# Nanobody designs against a Bartonella DUF192 domain-containing protein

Target sequence: MKTIFAAIVSFLMLSTNAMAQEAMRIPVDSAPISFLTASGAHNYSVEVAQKPQELEAGLMFRKDLPHDRAMLFVFAIQRDVMMWMKNTPLPLDMVFVDNNGKVVSLAYNTTPESTILISSGFPTRYVVELNAGEIDKMNLKQGDCVVHPAIAVKCVR

Starting nanobody, numbered sequentially along the chain: QVQLVESGGGLVQPGGSLRLSCAASGFNFSSSLMAWFRQAPGKEREGVSWLVVADGAATYVDSVKDRFTISRHNANNTVYLQMNMLKPEDTAIYYCAARKIGDGKPFLLDFSYWGQGTQVTVSS

Folding the sequences together gives this model.
């Protein structure tokens, strides 16, 4: 007397999707992002990336970005952060921001498509990506404030 | 199963050179981010250099730029750190580290695999 176990053959269909090259678009947030500098406040409309998929995508495949638009990356915890320009055709400026809303590091005019890693060098909770040249236009410096409702601590000069 | 084995450390005079090796096994080397870290006595572990294995793109901290070169030999799943013009402040335990890297932006510096470390001592 033996129980016969039926072998279940699971047929796994492997599909390849070649669809991963479209730019992510996040609705523009209702609040602007503000940079508080020695020369005053500078405001940008902002797309807020917070979900893991949004953080991974960033501005990849984006071929246009208004000069007054930013992307704000909101990480769950403050850590040393690395960015790159893989699959990113627009040249960008990057602003690295700590838990207190203060600029801790700046990267200027990043090379499109580069896989060279860009380290924050300091504990970072937020990153802001802008069109290349915008940091210089604002005269933004280390220690300046970045303000948005998604930045938990309101930084004051 | 994953192993990172460093070698090539030692005692060297200031201005000297050393070449560190990291033999990697047990993971997909070609789709990895490989890195060298170091920890000096009484200090936090710090990153030194990073290599995107797929295309050989290398990144360095400013303090070692133009003195250190990270490279790879894909046939042997090995990463190297050529260290030239060594200074006493380069004295540390050097660690090889690895993680997977995909097409998305790497945004957190979390390494999944670590070697045991190799001592580098620069003194006269």

All structures and outcomes here came from computational prediction, with nothing measured in a laboratory.

## A57S + L108W

In the starting nanobody, which served as the first reference, A57 in CDR2 rested against target T115 and L108 in CDR3 against target R79. Swapped into the reference, A57S + L108W boosted predicted binding, and both replacements were kept.

S57 added a hydrogen bond to target T115 and reached I116, while W108 spread across target F75, I77 and R79. A small hydroxyl beside a threonine and a broad ring over a partly nonpolar surface could each have helped.

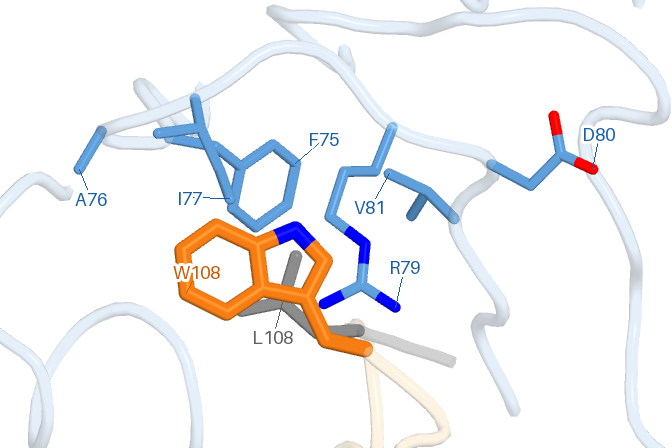
Close-up of L108W near target F75, I77 and R79, with the old side chain gray, the new one orange and target residues blue. Each close-up shows one of several predicted models, with close polar atoms joined by dashes; a bond that most other predictions lack is treated as absent in the text.

## W50E + K105Y + F107Y

W50 in CDR2 lay against target M82 and L117. In CDR3, K105 formed a salt bridge with target E129 and hydrogen-bonded to the backbones of E56 and W84, while F107 touched target L55 and F75 and paired with the M82 backbone. Predicted binding with these replacements went down sharply.

No reliable pose emerged. Losing the lysine's charge or placing glutamate against nonpolar residues could explain the drop.

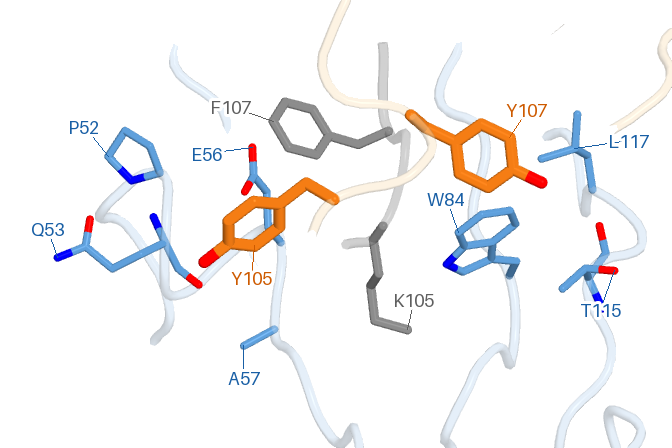
K105Y and F107Y, laid onto the earlier design's pose, near target E56, W84 and L117.

## G102L + K105Y

G102 in CDR3 only grazed target W84 and K86, whereas K105 reached past target F73 and M83 to E129. When G102L + K105Y was introduced, the modelled complex was much weaker.

The binder again could not be placed with confidence. Tyrosine cannot reproduce the lysine's salt bridge, a plausible cause shared with the previous design, although leucine may also have strained the loop.

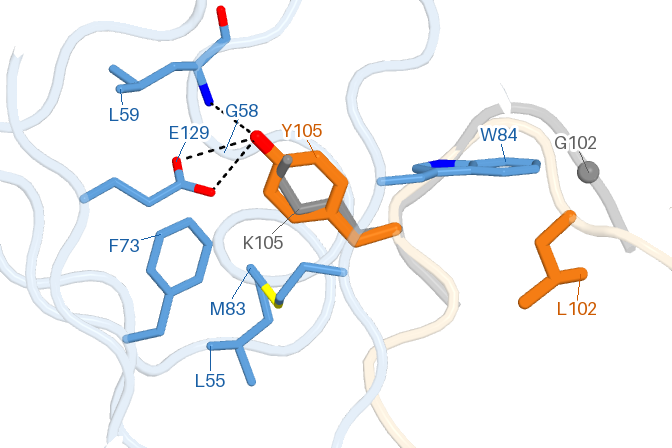
K105Y and G102L with target F73, M83, W84 and E129.

## G104V + F107R + L109M

In CDR3, G104 brushed target E56, M60 and W84, F107 paired with the target M82 backbone, and L109 lay on that methionine. Predicted binding with these replacements worsened.

The pose shifted. R107 took up the target E129 salt bridge and the E56 and W84 backbone bonds that K105 made in the reference. M109 paired with target M82, and V104 had no stable contact. Binder S57 and T59 lost their hold on target T115 and L117. The loop apparently slid to put arginine in the lysine's site, at the expense of CDR2.

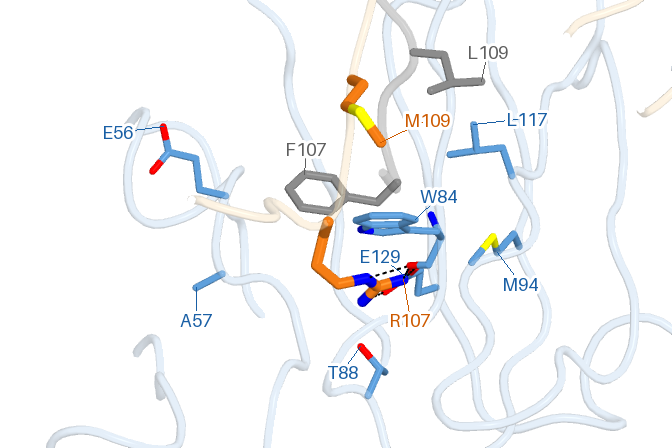
F107R and L109M, with the old binder laid onto the new pose, near target E56, W84 and E129.

## W50F + G104F

W50 covered target M82 and L117, and G104 sat lightly against target E56, M60 and W84. With W50F + G104F, the binder was expected to bind worse.

F50 kept the tryptophan's partners, and F104 leaned on target E56 and made a backbone hydrogen bond to W84. Nearby, binder F107 left target L55 and F75. Bulk at 104 may have disturbed CDR3, though the smaller ring at 50 could also have contributed.

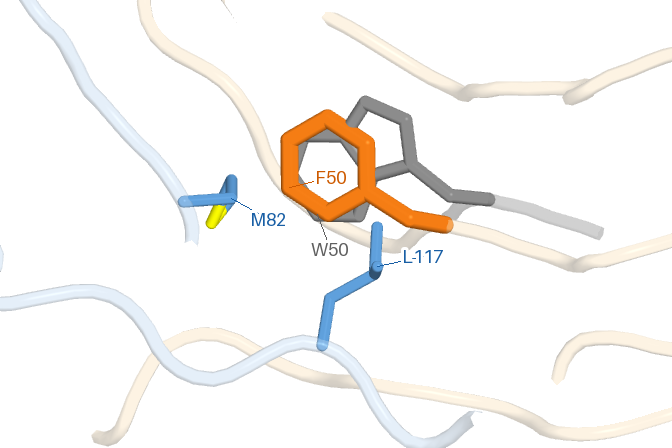
W50F beside target M82 and L117.

## T59W + G102L

T59 in CDR2 touched target L117 and hydrogen-bonded to its backbone, while G102 made only glancing contact with target W84 and K86. Swapped into the reference, T59W + G102L severely impaired predicted binding.

The model found no dependable pose. Tryptophan removed a hydroxyl suited to an exposed backbone, but G102L had now appeared in another large loss, so either could have been responsible.

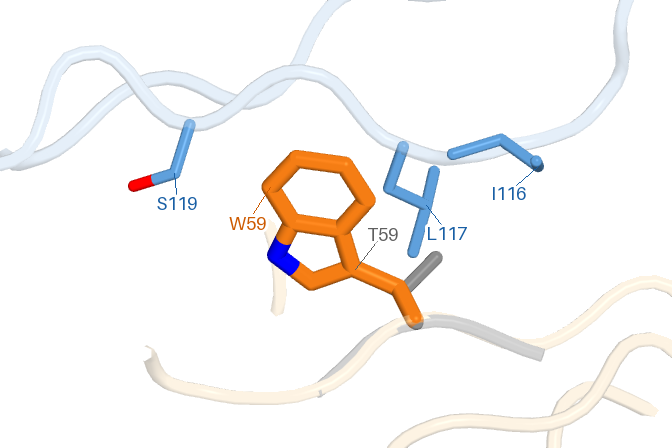
T59W, laid onto the earlier design's pose, near target I116, L117 and S119.

## P106K + L109T

In CDR3, P106 rested on target W84 and L109 on target M82. Predicted binding with P106K + L109T went down steeply.

K106 entered the site that K105 held in the reference, bridging to target E129 and bonding to the E56 and W84 backbones. T109 touched target V81 instead of M82, binder F107 lost target L55, and binder W108 lost target I77. As with F107R, an extra positive side chain seemed to pull the loop out of register.

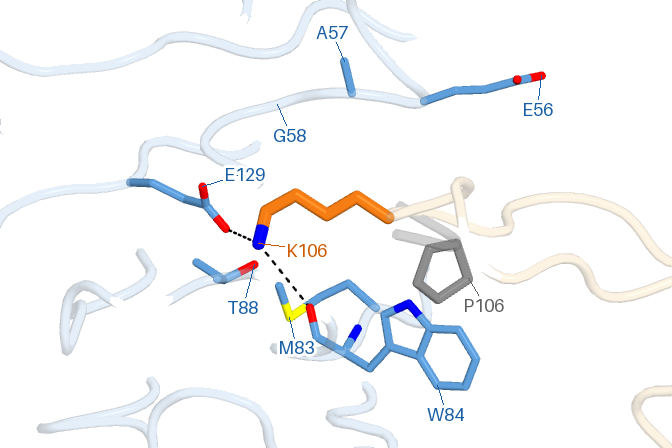
P106K, with the old binder laid onto the new pose, near target E56, W84 and E129.

## A54S + D55Y + P106V

In CDR2, A54 had no consistent partner and D55 hydrogen-bonded to target T115. P106 in CDR3 touched target W84. When these replacements were introduced, the predicted complex was tighter, and this design became the reference.

Y55 lay across target W84, K86 and T115 and hydrogen-bonded to K86. V106 settled against target F73, F75 and M83, a nonpolar patch suited to a small branched side chain. Binder S57 also gained a bond to the target T115 backbone. S54 still made no lasting contact, so Y55 and V106 were the likelier contributors, though neither was tested alone.

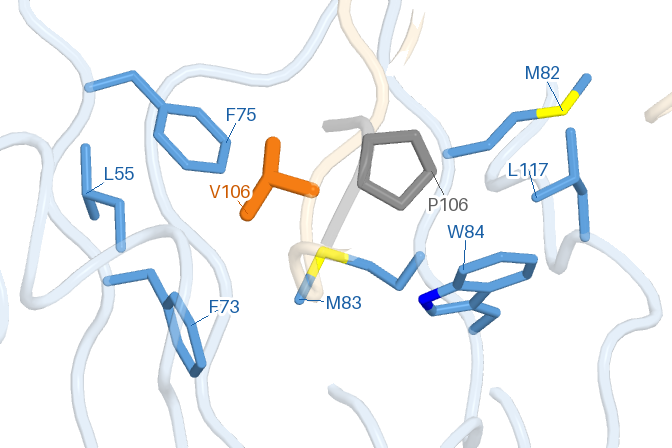
P106V with target F73, F75, M83 and W84.

## V52F + D110Q

V52 in CDR2 fitted against target W84 and L117, and D110 in CDR3 formed a salt bridge with target R79. Predicted binding with V52F + D110Q worsened greatly.

The pose was too uncertain to read. Phenylalanine may have been too large for the valine's space, and glutamine gave up the charge pair, but the effects could not be separated.

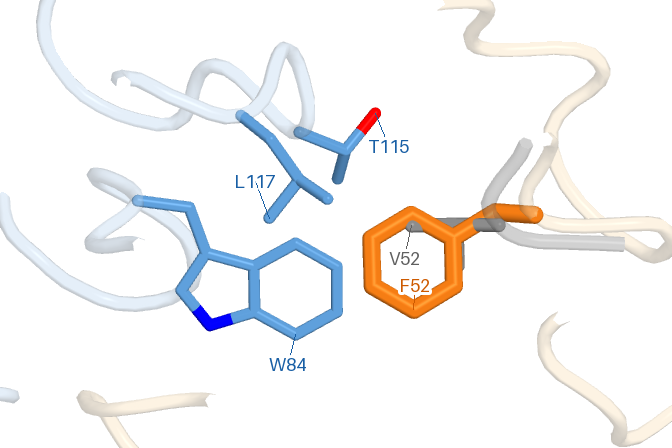
V52F beside target W84, T115 and L117.

## Y55F + G104I

Y55 contacted target W84, K86 and T115, with a hydrogen bond to K86, and the G104 backbone bonded to target W84. With Y55F + G104I, the binder was predicted to bind less well.

F55 stayed on target K86 and T115 but lost the hydrogen bond and the W84 contact. I104 kept its backbone bond and pressed on target E56. The missing hydroxyl, or a branched residue where the loop may need glycine's flexibility, could account for the loss.

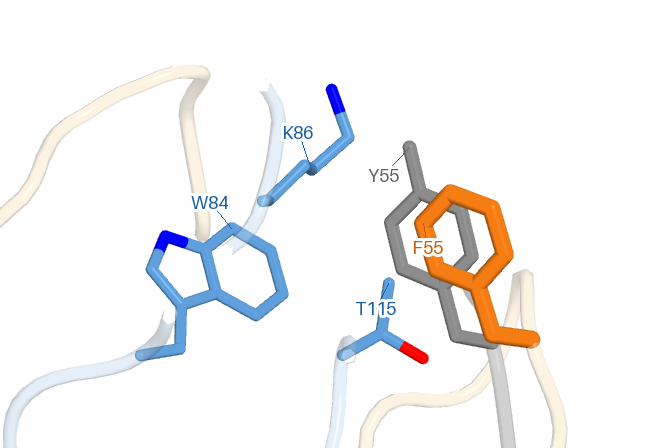
Y55F with target W84, K86 and T115.

## L33V + Y55N + L109D

L33 in CDR1 skimmed target L117, and Y55 spanned target W84, K86 and T115. L109 touched target D80, V81 and M82 and paired with the D80 backbone. Swapped into the reference, these replacements strongly impaired modelled binding.

V33 remained peripheral, and N55 made only a hydrogen bond to target T115. D109 kept the backbone pairing but lost target V81 and M82 and put its negative charge beside D80. Repulsion and reduced nonpolar contact probably both mattered.

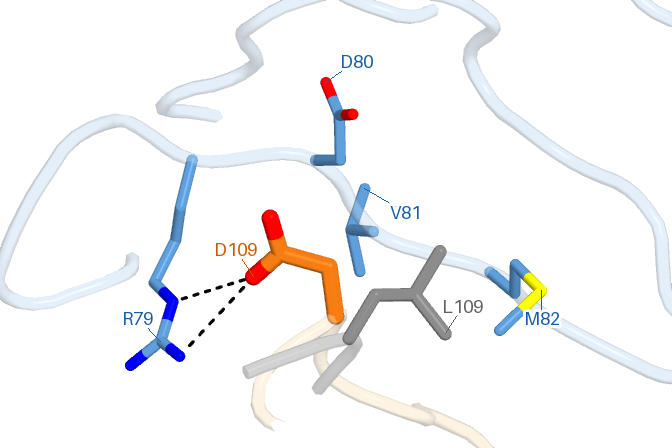
L109D beside target D80, V81 and M82.

## L33Q + G104K + F107E

L33 lay at the edge of target L117, and G104 bonded through its backbone to target W84. F107 now covered target M82, W84 and L117 while pairing with the M82 backbone. Predicted binding with these replacements went down heavily.

Q33 touched target L117, and K104 gained a salt bridge with target E56. E107 kept its backbone bond and the target L117 contact, but no longer covered M82 or W84. A carboxylate on this nonpolar surface plausibly cost more than the new salt bridge returned.

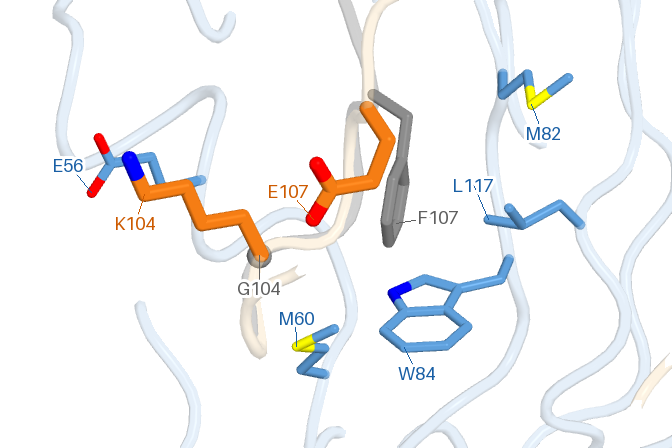
F107E and G104K with target E56, M82, W84 and L117.

## S57R + G104D + L109F

S57 hydrogen-bonded to both the side chain and backbone of target T115. G104 bonded to target W84, and L109 lay along target D80, V81 and M82. When these replacements were introduced, the computed complex was weaker.

R57 lost the bond to the target T115 backbone, and D104 brought a like charge close to target E56. F109 no longer touched target V81, and binder W50 lost target M82. Each replacement had a possible cost, and none could be singled out.

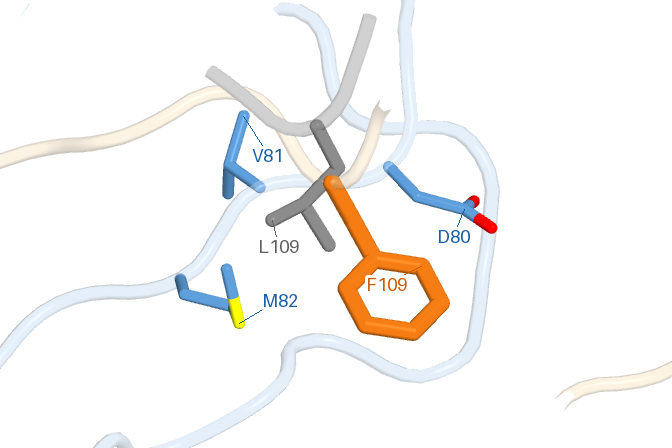
L109F beside target D80, V81 and M82.

## S32Y + R99M

S32 in CDR1 had no regular target contact, and R99 in CDR3 sat near the similarly charged target R79. Predicted binding with S32Y + R99M improved, and this design became the reference.

Neither new side chain made steady contact with the target. Binder K105 regained target F73, while binder D110 lost its salt bridge with target R79. Relief of repulsion between the arginines was a plausible reason for the gain, but the contacts did not explain any part played by Y32.

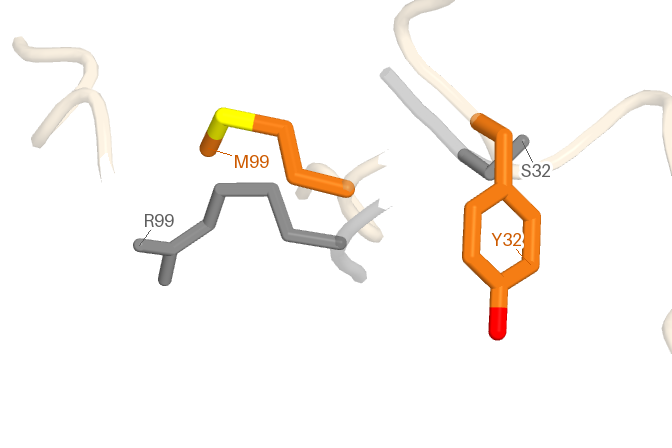
R99M and S32Y, with no target residue close enough to be drawn.

## Y55W + A58M + K105L

Y55 rested on target W84 and T115 and bonded to K86, while A58 in CDR2 grazed target I116. K105 bridged to target E129 and hydrogen-bonded to T88 and the W84 backbone. With these replacements, the binder was expected to bind far worse.

W55 lost the hydrogen bond to target K86, and M58 stayed marginal. L105 kept its backbone pairing with target E56 and W84 but made none of the lysine's polar side-chain bonds. That site probably needs a positive group at the end of a long chain, consistent with the K105Y designs.

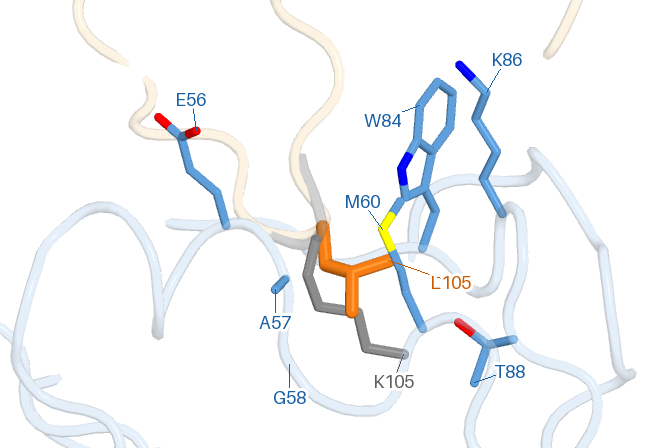
K105L with target E56, M60, W84 and T88.

## Y55N + S57E

Y55 touched target W84 and T115 and bonded to K86, and S57 bonded to the side chain and backbone of target T115. Swapped into the reference, Y55N + S57E greatly impaired predicted binding.

N55 bonded to target T115 but left W84 and K86. E57 still touched target T115 and I116, without hydrogen bonds. Unlike serine, a charged glutamate cannot donate one, and the smaller asparagine covered less surface, so both may have loosened CDR2.

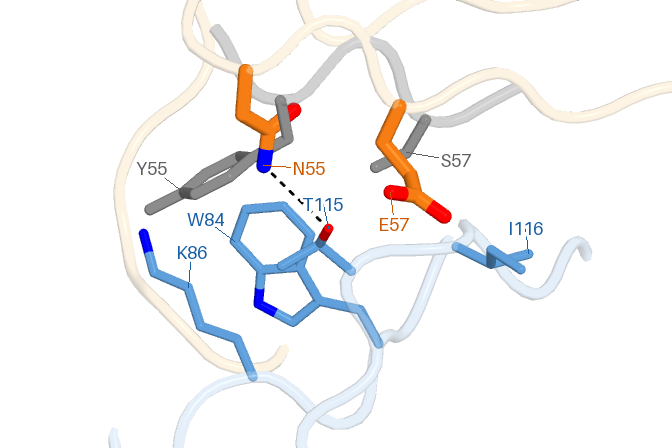
S57E and Y55N with target W84, K86, T115 and I116.

## Y55W + L109M

Y55 lay on target W84 and T115 with its hydrogen bond to K86, and L109 contacted target D80 and M82. Predicted binding with Y55W + L109M went down.

M109 reproduced the leucine's contacts. W55 touched target W84, K86 and T115 without the hydrogen bond, which suggested that tyrosine's hydroxyl mattered. The loss was smaller than with Y55W + A58M + K105L, supporting K105L as a likely cause of that larger drop.

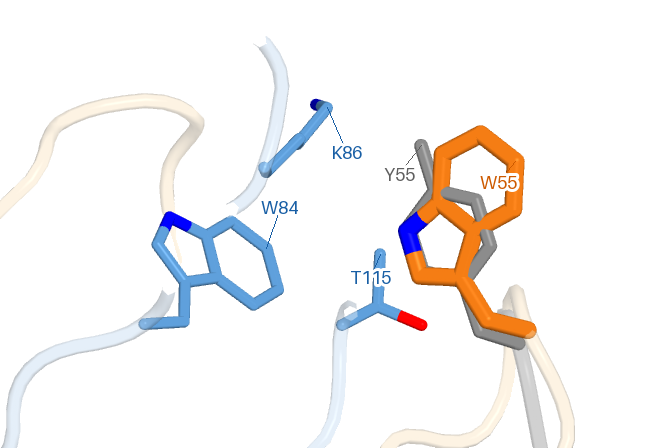
Y55W with target W84, K86 and T115.

## What the predictions favored

The best design carried S32Y + A54S + D55Y + A57S + R99M + P106V + L108W. Its predicted binding was far better than that of the start, and its interface was modelled with confidence.

Final sequence: QVQLVESGGGLVQPGGSLRLSCAASGFNFSSYLMAWFRQAPGKEREGVSWLVVSYGSATYVDSVKDRFTISRHNANNTVYLQMNMLKPEDTAIYYCAAMKIGDGKVFWLDFSYWGQGTQVTVSS

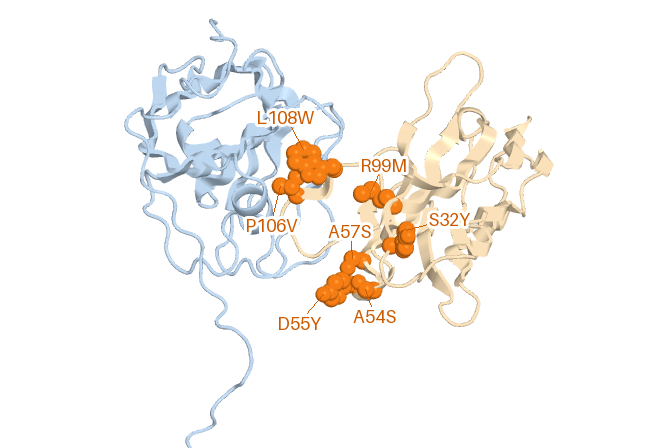
The whole final complex, with the target pale blue, the binder pale orange and the side chains that differ from the start as orange spheres.

The predictions favored a CDR3 running along the target backbone at D80, M82 and W84, with binder K105 reaching target E129 and T88. They favored nonpolar side chains after the lysine: valine at 106 against target F73, F75 and M83, phenylalanine at 107 over M82, W84 and L117, tryptophan at 108 near L55, F75, R79 and V81, and leucine at 109 on M82.

In CDR2, the preferred set was tyrosine at 55 bonding to target K86, serine at 57 bonding to T115, and threonine at 59 bonding to the L117 backbone. Binder W50 and V52 supplied nonpolar contact with target M82 and L117, and binder D103 in CDR3 paired with target K86.

The predictions argued against replacing the binder's K105 or Y55, enlarging G102 or G104, adding positive charges at 106 or 107, and placing acids at 50, 57, 104, 107 or 109. A neutral residue at 99, near target R79, appeared preferable to arginine. Because every design combined replacements, each of these preferences remained an inference.